Nanobody replacements against a TlpA family protein disulfide reductase

The target is a TlpA family protein disulfide reductase from Flavobacteriaceae, possibly a single domain of it: MSGKKINSESLKGKPTIINFWFSNCAPCIEEMPLLNEIKSEFGNEVNFISMTFQNQNEVNEFLRAHDFDFTHIVDSKDYIRTFGTFGYPKTLILDKDLVIVEIEKMIPKDTENEEKNKAEFKAQLSEKLNELKKR

The starting nanobody, numbered sequentially rather than by an antibody scheme: QVQLVESGGGLVQAGGSLRLSCAASGISIRDLYLAWYRQDPGKQRALVARINPGGSTDYDDSVKGRFTISRDNAKNTVHLQMNSLKPEDTAVYYCNAISAELLERYWGQGTQVTVSS

A model of the two together, with the target as the first chain:
């Protein structure tokens, strides 16, 4: 189980995606399978980080029922607050120098276009990550 | 100081019912994500039921159709109605609350439910 804090210095040299979530956030949960697919696509070429204000035990309880194959940073209330106030989920994309270059909100909820909206989110995110890793 | 206090546990025969209550003080539950968890001896806590601020609910498969979570914002309480109880429902039940606004999580002390055959 990951979930330990990681040194930001170790993230440099690769693009980074940071996903902010908590266990009772339904739209967070709904996008996790897609986030896992993106991680599978890029492997170790990108850092895949999740952040939550919940503690390790609460995250462990969640992960027994849900697949979320990111590196989990827990107990991060104070650090999360440095990004301001925002709704969940929130996803940040950082370049190799850890500069925030894109901010994503939840995938649009539309039952007639759900699969299209997911495919577009994945394609746009994958394209951005490919651009950043080439730099 | 935020507190969650559970009540309503006890000993009941299989097939019976219990209603668990969780009273919150020091915070309004109106915007909180509320849940009931259970813990068996030697095991990690497991989700039983949850209810979001908008009233949407979700249940563990083992309790669907038998348990109902509800919230009463005016009384600042959350409840778990437990019907058709089985011996395997025996556990300590915990009330849980999450504030996404405050980035806080709160837990009660737990209440014992024992279902005898």
């Amino acid at each position: 189980m990951s979930g330990k804090k990681i040194n930001s210095e170790s993230l440099k040299g690769k693009p980074t995606i940071i996903n902010f979530w908590f266990s009772n956030c339904a739209p967070c949960i709904e996008e996790m399978p897609l986030l896992n697919e993106i991680k599978s696509e890029f492997g170790n070429e990108v850092n895949f980080i999740s952040m939550t204000f919940q503690n390790q035990n609460e995250v462990n309880e969640f992960l027994r029922a849900h697949d979320f194959d990111f590196t989990h940073i827990v107990d991060s209330k104070d650090y999360i607050r440095t990004f301001g106030t925002f709704g969940y989920p929130k996803t940040l994309i950082l370049d190799k120098d850890l500069v925030i270059v894109e901010i994503e909100k939840m995938i649009p909820k539309d039952t007639e276009n759900e699969e299209k909206n997911k495919a577009e989110f994945k394609a746009q995110l994958s394209e951005k990550l490919n651009e950043l890793k080439k730099r | 100081q935020v507190q969650l206090v559970e009540s309503g546990g006890g000993l009941v025969q299989a097939g019976g019912s219990l209603r668990l209550s969780c009273a919150a003080s020091g915070i309004s539950i109106r915007d909180l994500y509320l849940a009931w968890y259970r813990q068996d001896p030697g095991k990690q806590r497991a989700l039983v039921a949850r209810i979001n601020p908008g009233g949407s609910t979700d249940y563990d498969d083992s309790v669907k159709g038998r348990f109902t979570i509800s919230r009463d914002n005016a009384k600042n309480t959350v409840h778990l109605q437990m019907n058709s109880l089985k011996p395997e429902d025996t556990a300590v039940y915990y009330c849980n609350a999450i504030s996404a606004e405050l980035l806080e999580r709160y837990w009660g002390q737990g209440t014992q439910v024992t279902v005898s055959s």

All structures and binding outcomes here are computed predictions, not measurements.

Were the binder to take on arginine 50 to serine in CDR2 and arginine 105 to lysine in CDR3, the predicted result would be a loss of binding. Arg50 hydrogen bonds to the backbone of target Ser23, whereas the short serine only grazes target Asn24 and Ala26. Lys105 keeps the salt bridge to target Glu58 and the contact with Phe53, but no longer lies against Gln54 and Asn55. The binder also shifts on the target, so the cost is hard to assign. The starting design remains the running best.

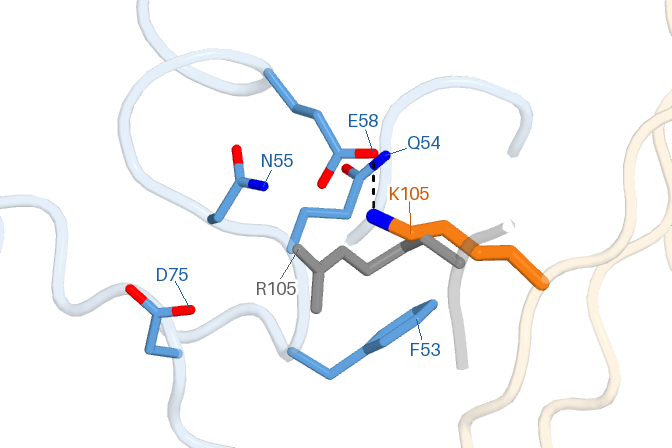
Arginine 105 to lysine near target Phe53, Gln54, Asn55 and Glu58, with the old side chain gray, the new one orange and target residues blue. In every panel, a dashed line is a polar contact in that particular model; only those that persist from model to model count as bonds in the text.

The computed binding call for serine 56 to glycine in CDR2 with alanine 100 to glutamate in CDR3 is a loss. Position 56 has no lasting contact with the target either way. Glu100 keeps alanine's contact with target Phe22 and reaches target Tyr88, hydrogen bonding to its backbone. These added contacts do not explain the result, and both replacements are dropped.

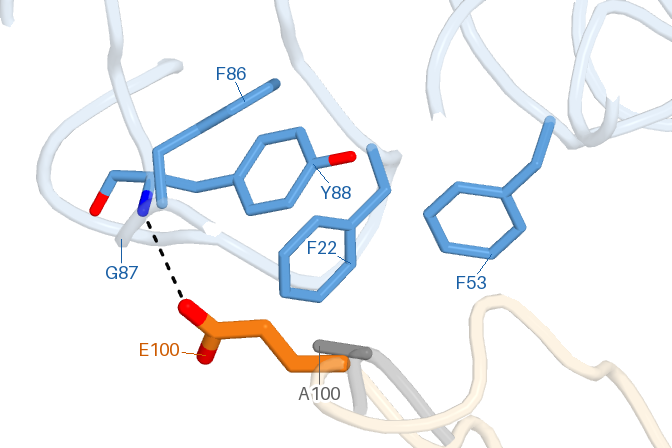
Alanine 100 to glutamate, with target Phe22, Phe53 and Tyr88.

With tyrosine 33 to leucine in CDR1 and arginine 50 to asparagine, predicted binding trails that of the running best by a wide margin. Tyr33 normally rests against target Phe22 and Asn24, while Arg50 bonds to Ser23 in the same target loop. The variant cannot be placed reliably, so there are no new contacts to read. Losing both the ring and the long polar side chain may leave that loop poorly held.

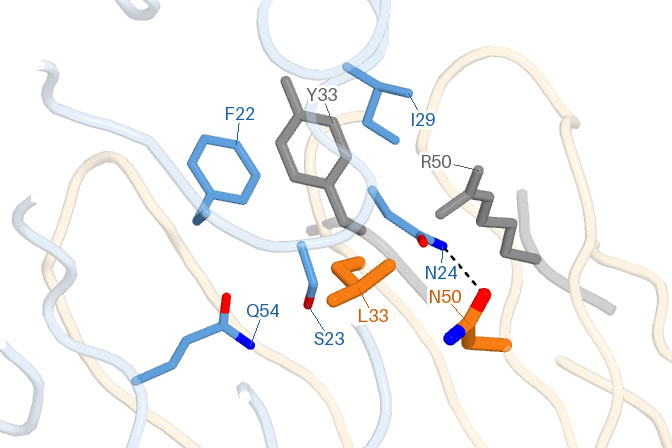
Tyrosine 33 to leucine and arginine 50 to asparagine, with target Phe22, Ser23 and Asn24.

After serine 99 to valine and leucine 102 to isoleucine, both in CDR3, modelled binding is far worse than that of the running best. Ser99 only brushes target Phe53, and Leu102 bonds to target Arg81 through its backbone. No dependable binding position emerges for the variant. Both new side chains branch close to the backbone and might distort the CDR3 loop.

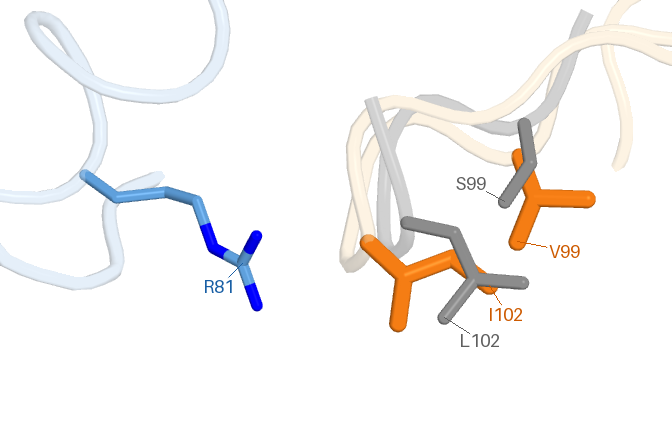
Leucine 102 to isoleucine and serine 99 to valine, with target Arg81.

The candidate with alanine 100 to glutamate and leucine 103 to glutamate in CDR3, set against the running best, is a stronger predicted binder. Glu100 again adds the bond to the backbone of target Tyr88. Leu103 sits among target Phe53, Lys77, Ile80 and Tyr88; glutamate gives up Ile80 but forms a salt bridge with target Arg81 and a hydrogen bond with Tyr88. The backbones of binder Glu101 and Leu102 also gain bonds to target Arg81 and Lys77, respectively. An acid plausibly suits this positively charged stretch of target helix, though neither replacement is isolated. Both are carried forward.

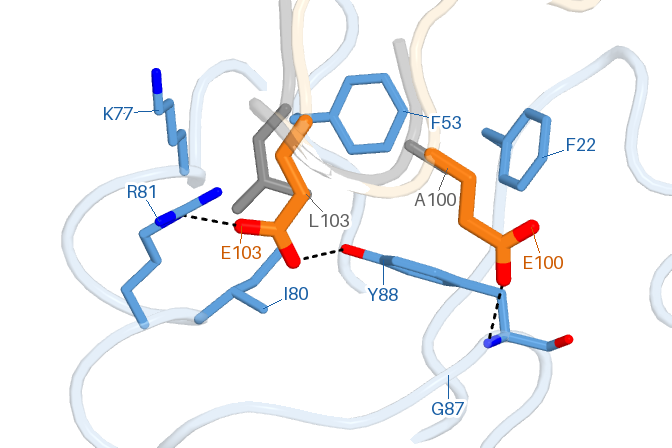
Leucine 103 to glutamate and alanine 100 to glutamate, with target Phe22, Phe53, Lys77, Ile80, Arg81 and Tyr88.

The next candidate carries tyrosine 33 to alanine and arginine 50 to serine, and it is predicted to underperform the running best badly. These small side chains replace the ring that covers target Phe22 and Asn24 and the arginine that reaches target Ser23. The variant finds no convincing placement, which again suggests that this target loop needs substantial partners.

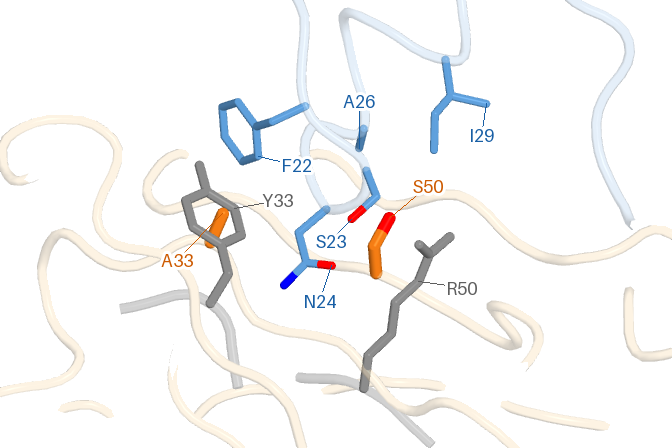
Tyrosine 33 to alanine and arginine 50 to serine, with target Phe22, Ser23 and Asn24.

Were the binder to take on asparagine 52 to aspartate in CDR2 and arginine 105 to serine, the expected result would be improved binding. Neither residue at position 52 holds a contact with the target. Ser105 trades arginine's salt bridge to target Glu58, and its packing along Phe53, Gln54 and Asn55, for a hydrogen bond to Glu58. Meanwhile, binder framework residues Gln44 and Arg45 gain contacts with target Glu61, and Arg50 moves from target Ser23 to Asn24. The smaller side chain may let the binder settle more comfortably, but Asp52 could also contribute indirectly. Both join the running best.

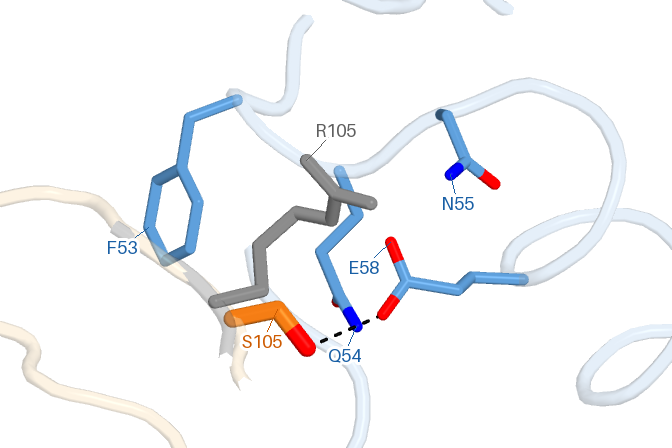
Arginine 105 to serine, with target Phe53, Gln54, Asn55 and Glu58.

The computed call for glutamate 100 to alanine with glutamate 103 to leucine is a gain in binding. Ala100 still touches target Phe22 and Tyr88, without the hydrogen bond. Leu103 regains target Ile80 and gives up the salt bridge to Arg81 and the bond to Tyr88, while binder Leu102 loses its backbone bond to target Lys77. Leucine may fit the hydrophobic floor of this site better, but that does not explain why the glutamates were favored earlier. Their value may depend on positions 52 and 105, which have since changed. The restored alanine and leucine are carried forward.

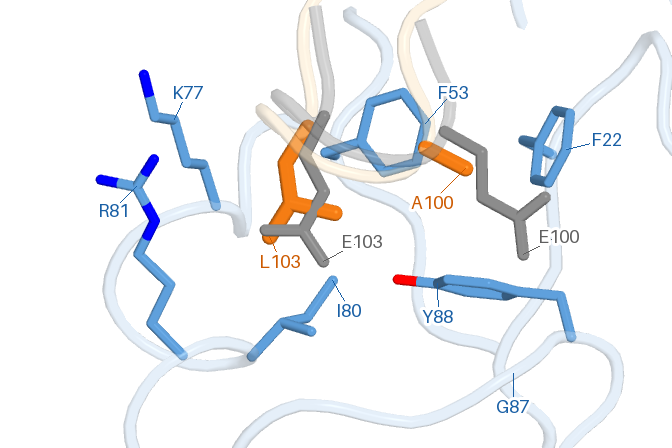
Glutamate 103 to leucine and glutamate 100 to alanine, with target Phe22, Phe53, Lys77, Ile80, Arg81 and Tyr88.

With asparagine 96 to leucine and serine 99 to glycine in CDR3, modelled binding falls far behind that of the running best. Both positions stay marginal to the interface: Leu96 skims target Asn24 as well as Glu58, and Gly99, like serine, skims target Phe53. Elsewhere, Arg50 loses the hydrogen bond it now makes to target Asn24, and Leu103 exchanges target Tyr88 for Arg81. The direct contacts explain little, so an effect on CDR3 shape is possible.

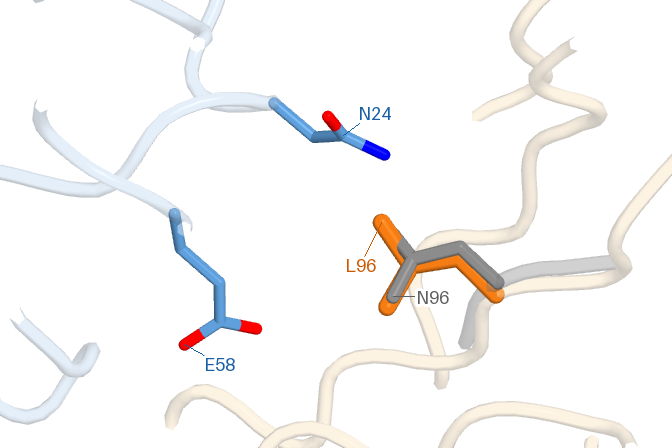
Asparagine 96 to leucine, with target Asn24 and Glu58.

After tyrosine 33 to threonine and arginine 50 to tyrosine, predicted binding is worse than that of the running best. Thr33 touches target Asn24 but no longer Phe22, and Tyr50 lies against Asn24 without arginine's hydrogen bond. The backbone of binder Leu34 also loses its bond to Asn24, although binder Tyr37 gains one. A ring at position 50 apparently does not make up for what the original pair provides.

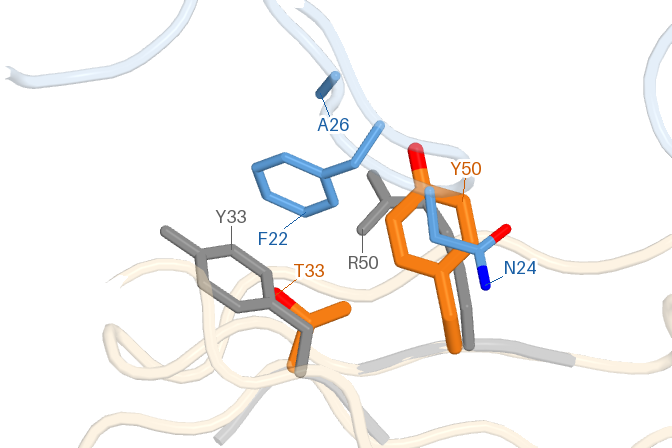
Arginine 50 to tyrosine and tyrosine 33 to threonine, with target Phe22, Asn24 and Ala26.

The candidate with serine 99 to proline and leucine 102 to phenylalanine, set against the running best, is a much weaker predicted binder. Its position on the target is too uncertain to show what becomes of Ser99's light touch on target Phe53 or Leu102's backbone bond to target Arg81. Proline restricts the backbone and phenylalanine adds bulk, and either could upset the loop.

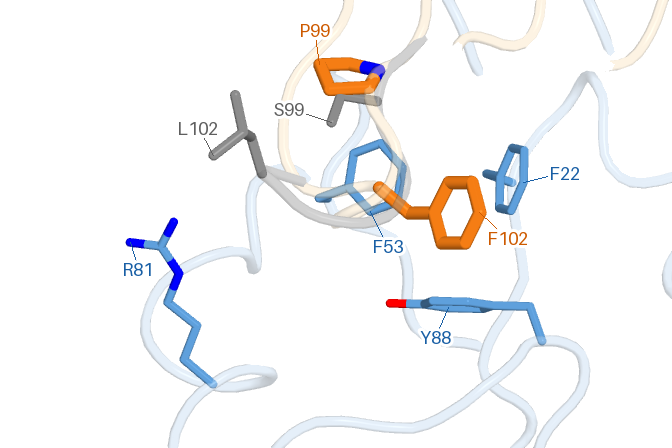
Leucine 102 to phenylalanine and serine 99 to proline, overlaid on the earlier design's pose, with target Phe22, Phe53, Arg81 and Tyr88.

Another candidate pairs leucine 103 to tyrosine with glutamate 104 to aspartate in CDR3, and it is expected to underperform the running best by a long way. Tyr103 keeps target Phe53, Lys77 and Ile80 but touches Arg81 in place of Tyr88. The shorter Asp104 retains the salt bridge to target Lys77 without glutamate's packing against it. Farther away, binder Leu34 and Arg50 lose their bonds to target Asn24, and Arg45 loses its backbone bond to target Glu61. This suggests that a poorer fit here unsettles the whole interface.

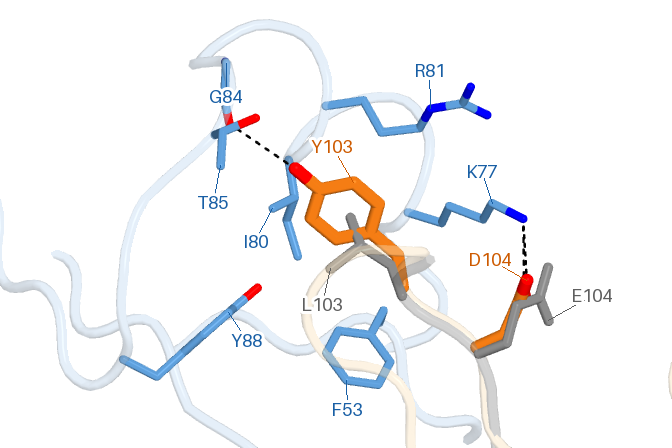
Leucine 103 to tyrosine and glutamate 104 to aspartate, with target Phe53, Lys77, Ile80, Arg81 and Tyr88.

Were the binder to take on isoleucine 98 to leucine and leucine 103 to tryptophan, both in CDR3, the modelled result would be a loss of binding. Ile98 lies against the rings of target Phe22 and Phe53, whereas leucine meets the polar Asn24 and Gln54 instead. Trp103, like tyrosine, exchanges target Tyr88 for Arg81. Backbone bonds from binder Arg45 to target Glu61 and from binder Leu102 to target Arg81 disappear. Side-chain shape seems to matter here beyond hydrophobicity alone.

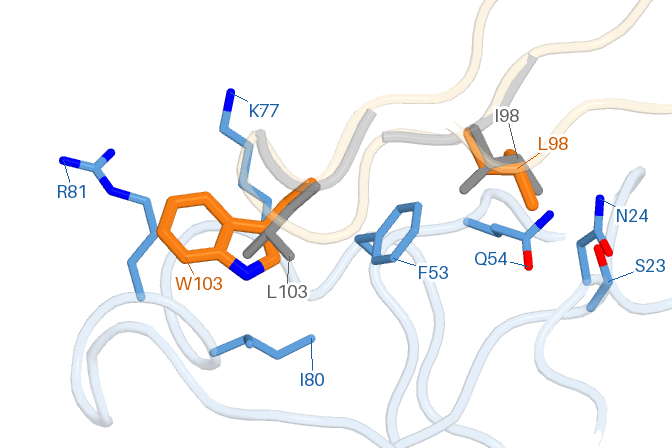
Leucine 103 to tryptophan and isoleucine 98 to leucine, with target Asn24, Phe53, Gln54, Lys77, Ile80 and Arg81.

The predicted binding call for tyrosine 33 to serine with serine 105 to threonine is a large loss. The variant yields no trustworthy complex. Threonine retains a hydroxyl that could in principle bond to target Glu58 as Ser105 does, while Ser33 lacks the ring that covers target Phe22 and Asn24. Earlier candidates make position 33 the likelier cause, but this pair does not separate the two.

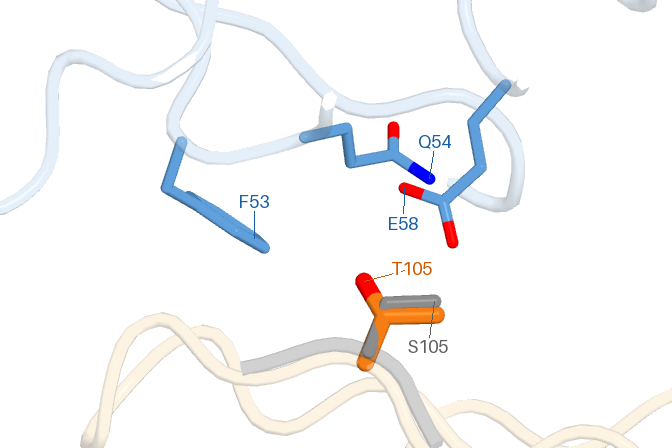
Serine 105 to threonine, with target Phe53, Gln54 and Glu58.

With tyrosine 33 to phenylalanine and arginine 50 to methionine, computed binding trails the running best by a great deal. Phe33 keeps target Phe22 and Asn24 and adds a backbone bond to Asn24. Met50 touches target Asn24 and Ala26 but cannot reproduce arginine's hydrogen bond. Asn24 gains bonds to binder Tyr37 and Asn96 while losing the one to Leu34, and binder Leu103 leaves target Tyr88. A ring at position 33 therefore seems insufficient when both the tyrosine hydroxyl and the arginine are gone.

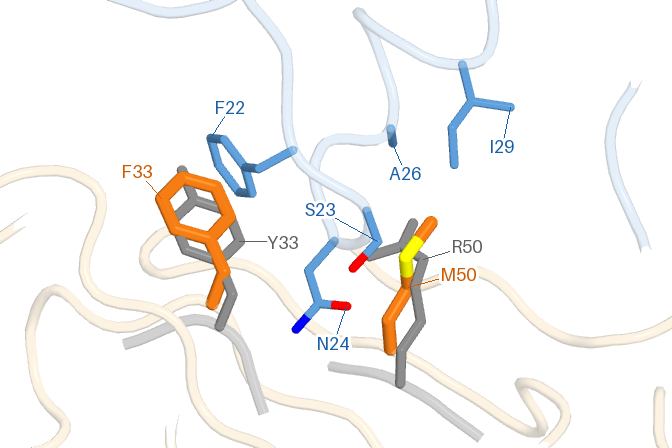
Arginine 50 to methionine and tyrosine 33 to phenylalanine, with target Phe22, Ser23, Asn24 and Ala26.

After tyrosine 33 to tryptophan and glutamate 104 to arginine, expected binding is far worse than that of the running best. Trp33 extends beyond target Phe22 and Asn24 to Cys25, and Asn24 again switches to binder Tyr37 and Asn96, away from Leu34 and Arg50. Arg104 puts a positive charge beside target Lys77, where glutamate made a salt bridge. Charge repulsion and crowding by the larger ring are both plausible causes.

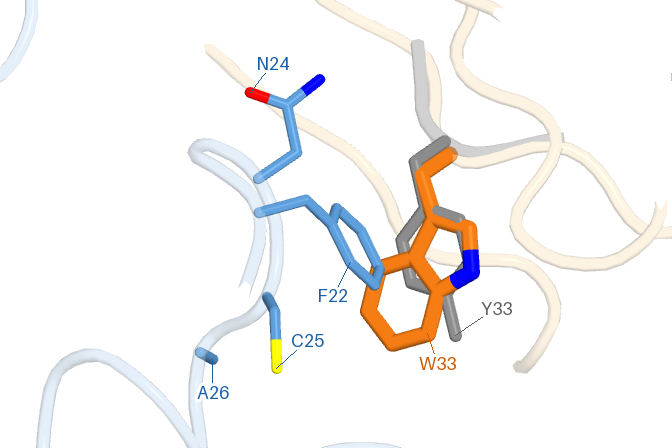
Tyrosine 33 to tryptophan, with target Phe22, Asn24, Cys25 and Ala26.

The best design overall differs from the start only by asparagine 52 to aspartate and arginine 105 to serine. It is predicted to bind far better than the start, with a confidently modelled interface.

Its sequence is: QVQLVESGGGLVQAGGSLRLSCAASGISIRDLYLAWYRQDPGKQRALVARIDPGGSTDYDDSVKGRFTISRDNAKNTVHLQMNSLKPEDTAVYYCNAISAELLESYWGQGTQVTVSS

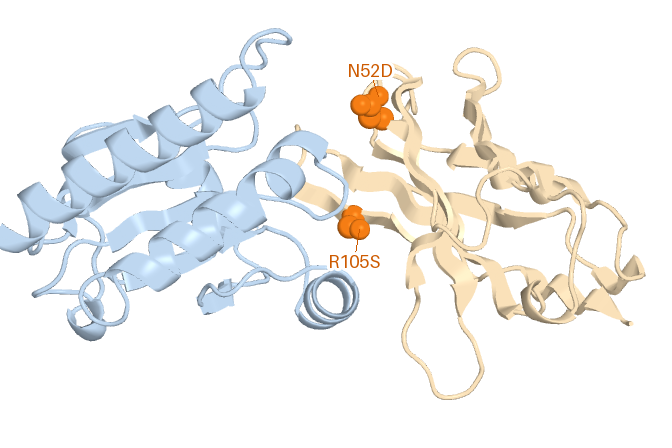
The whole final complex, with the target pale blue, the binder pale orange and the side chains that differ from the start as orange spheres.

The predictions favor a binder that holds target Phe22 and Asn24 with tyrosine at position 33, a hydrogen-bonding arginine at 50 and the backbone of Leu34. In CDR3, they favor compact hydrophobic side chains: Ile98 against target Phe22 and Phe53, Ala100 against Phe22 and Tyr88, and Leu103 among Phe53, Lys77, Ile80 and Tyr88. Glutamates at 100 and 103 are favored together only in the starting background. The target's charged helices are met by binder Glu104 at Lys77, the Leu102 backbone at Arg81, a small Ser105 and framework Trp107 at Glu58, and framework Gln44 and Arg45 at Glu61 and Arg64. Ser105 is favored in company with Asp52, which has no steady contact of its own.

The predictions argue against replacing Tyr33 or Arg50, putting large rings at 103, shortening or reversing the charge of Glu104, and disturbing Asn96, Ile98, Ser99 or Leu102. Every candidate changes two positions, so these preferences are inferred from pairs.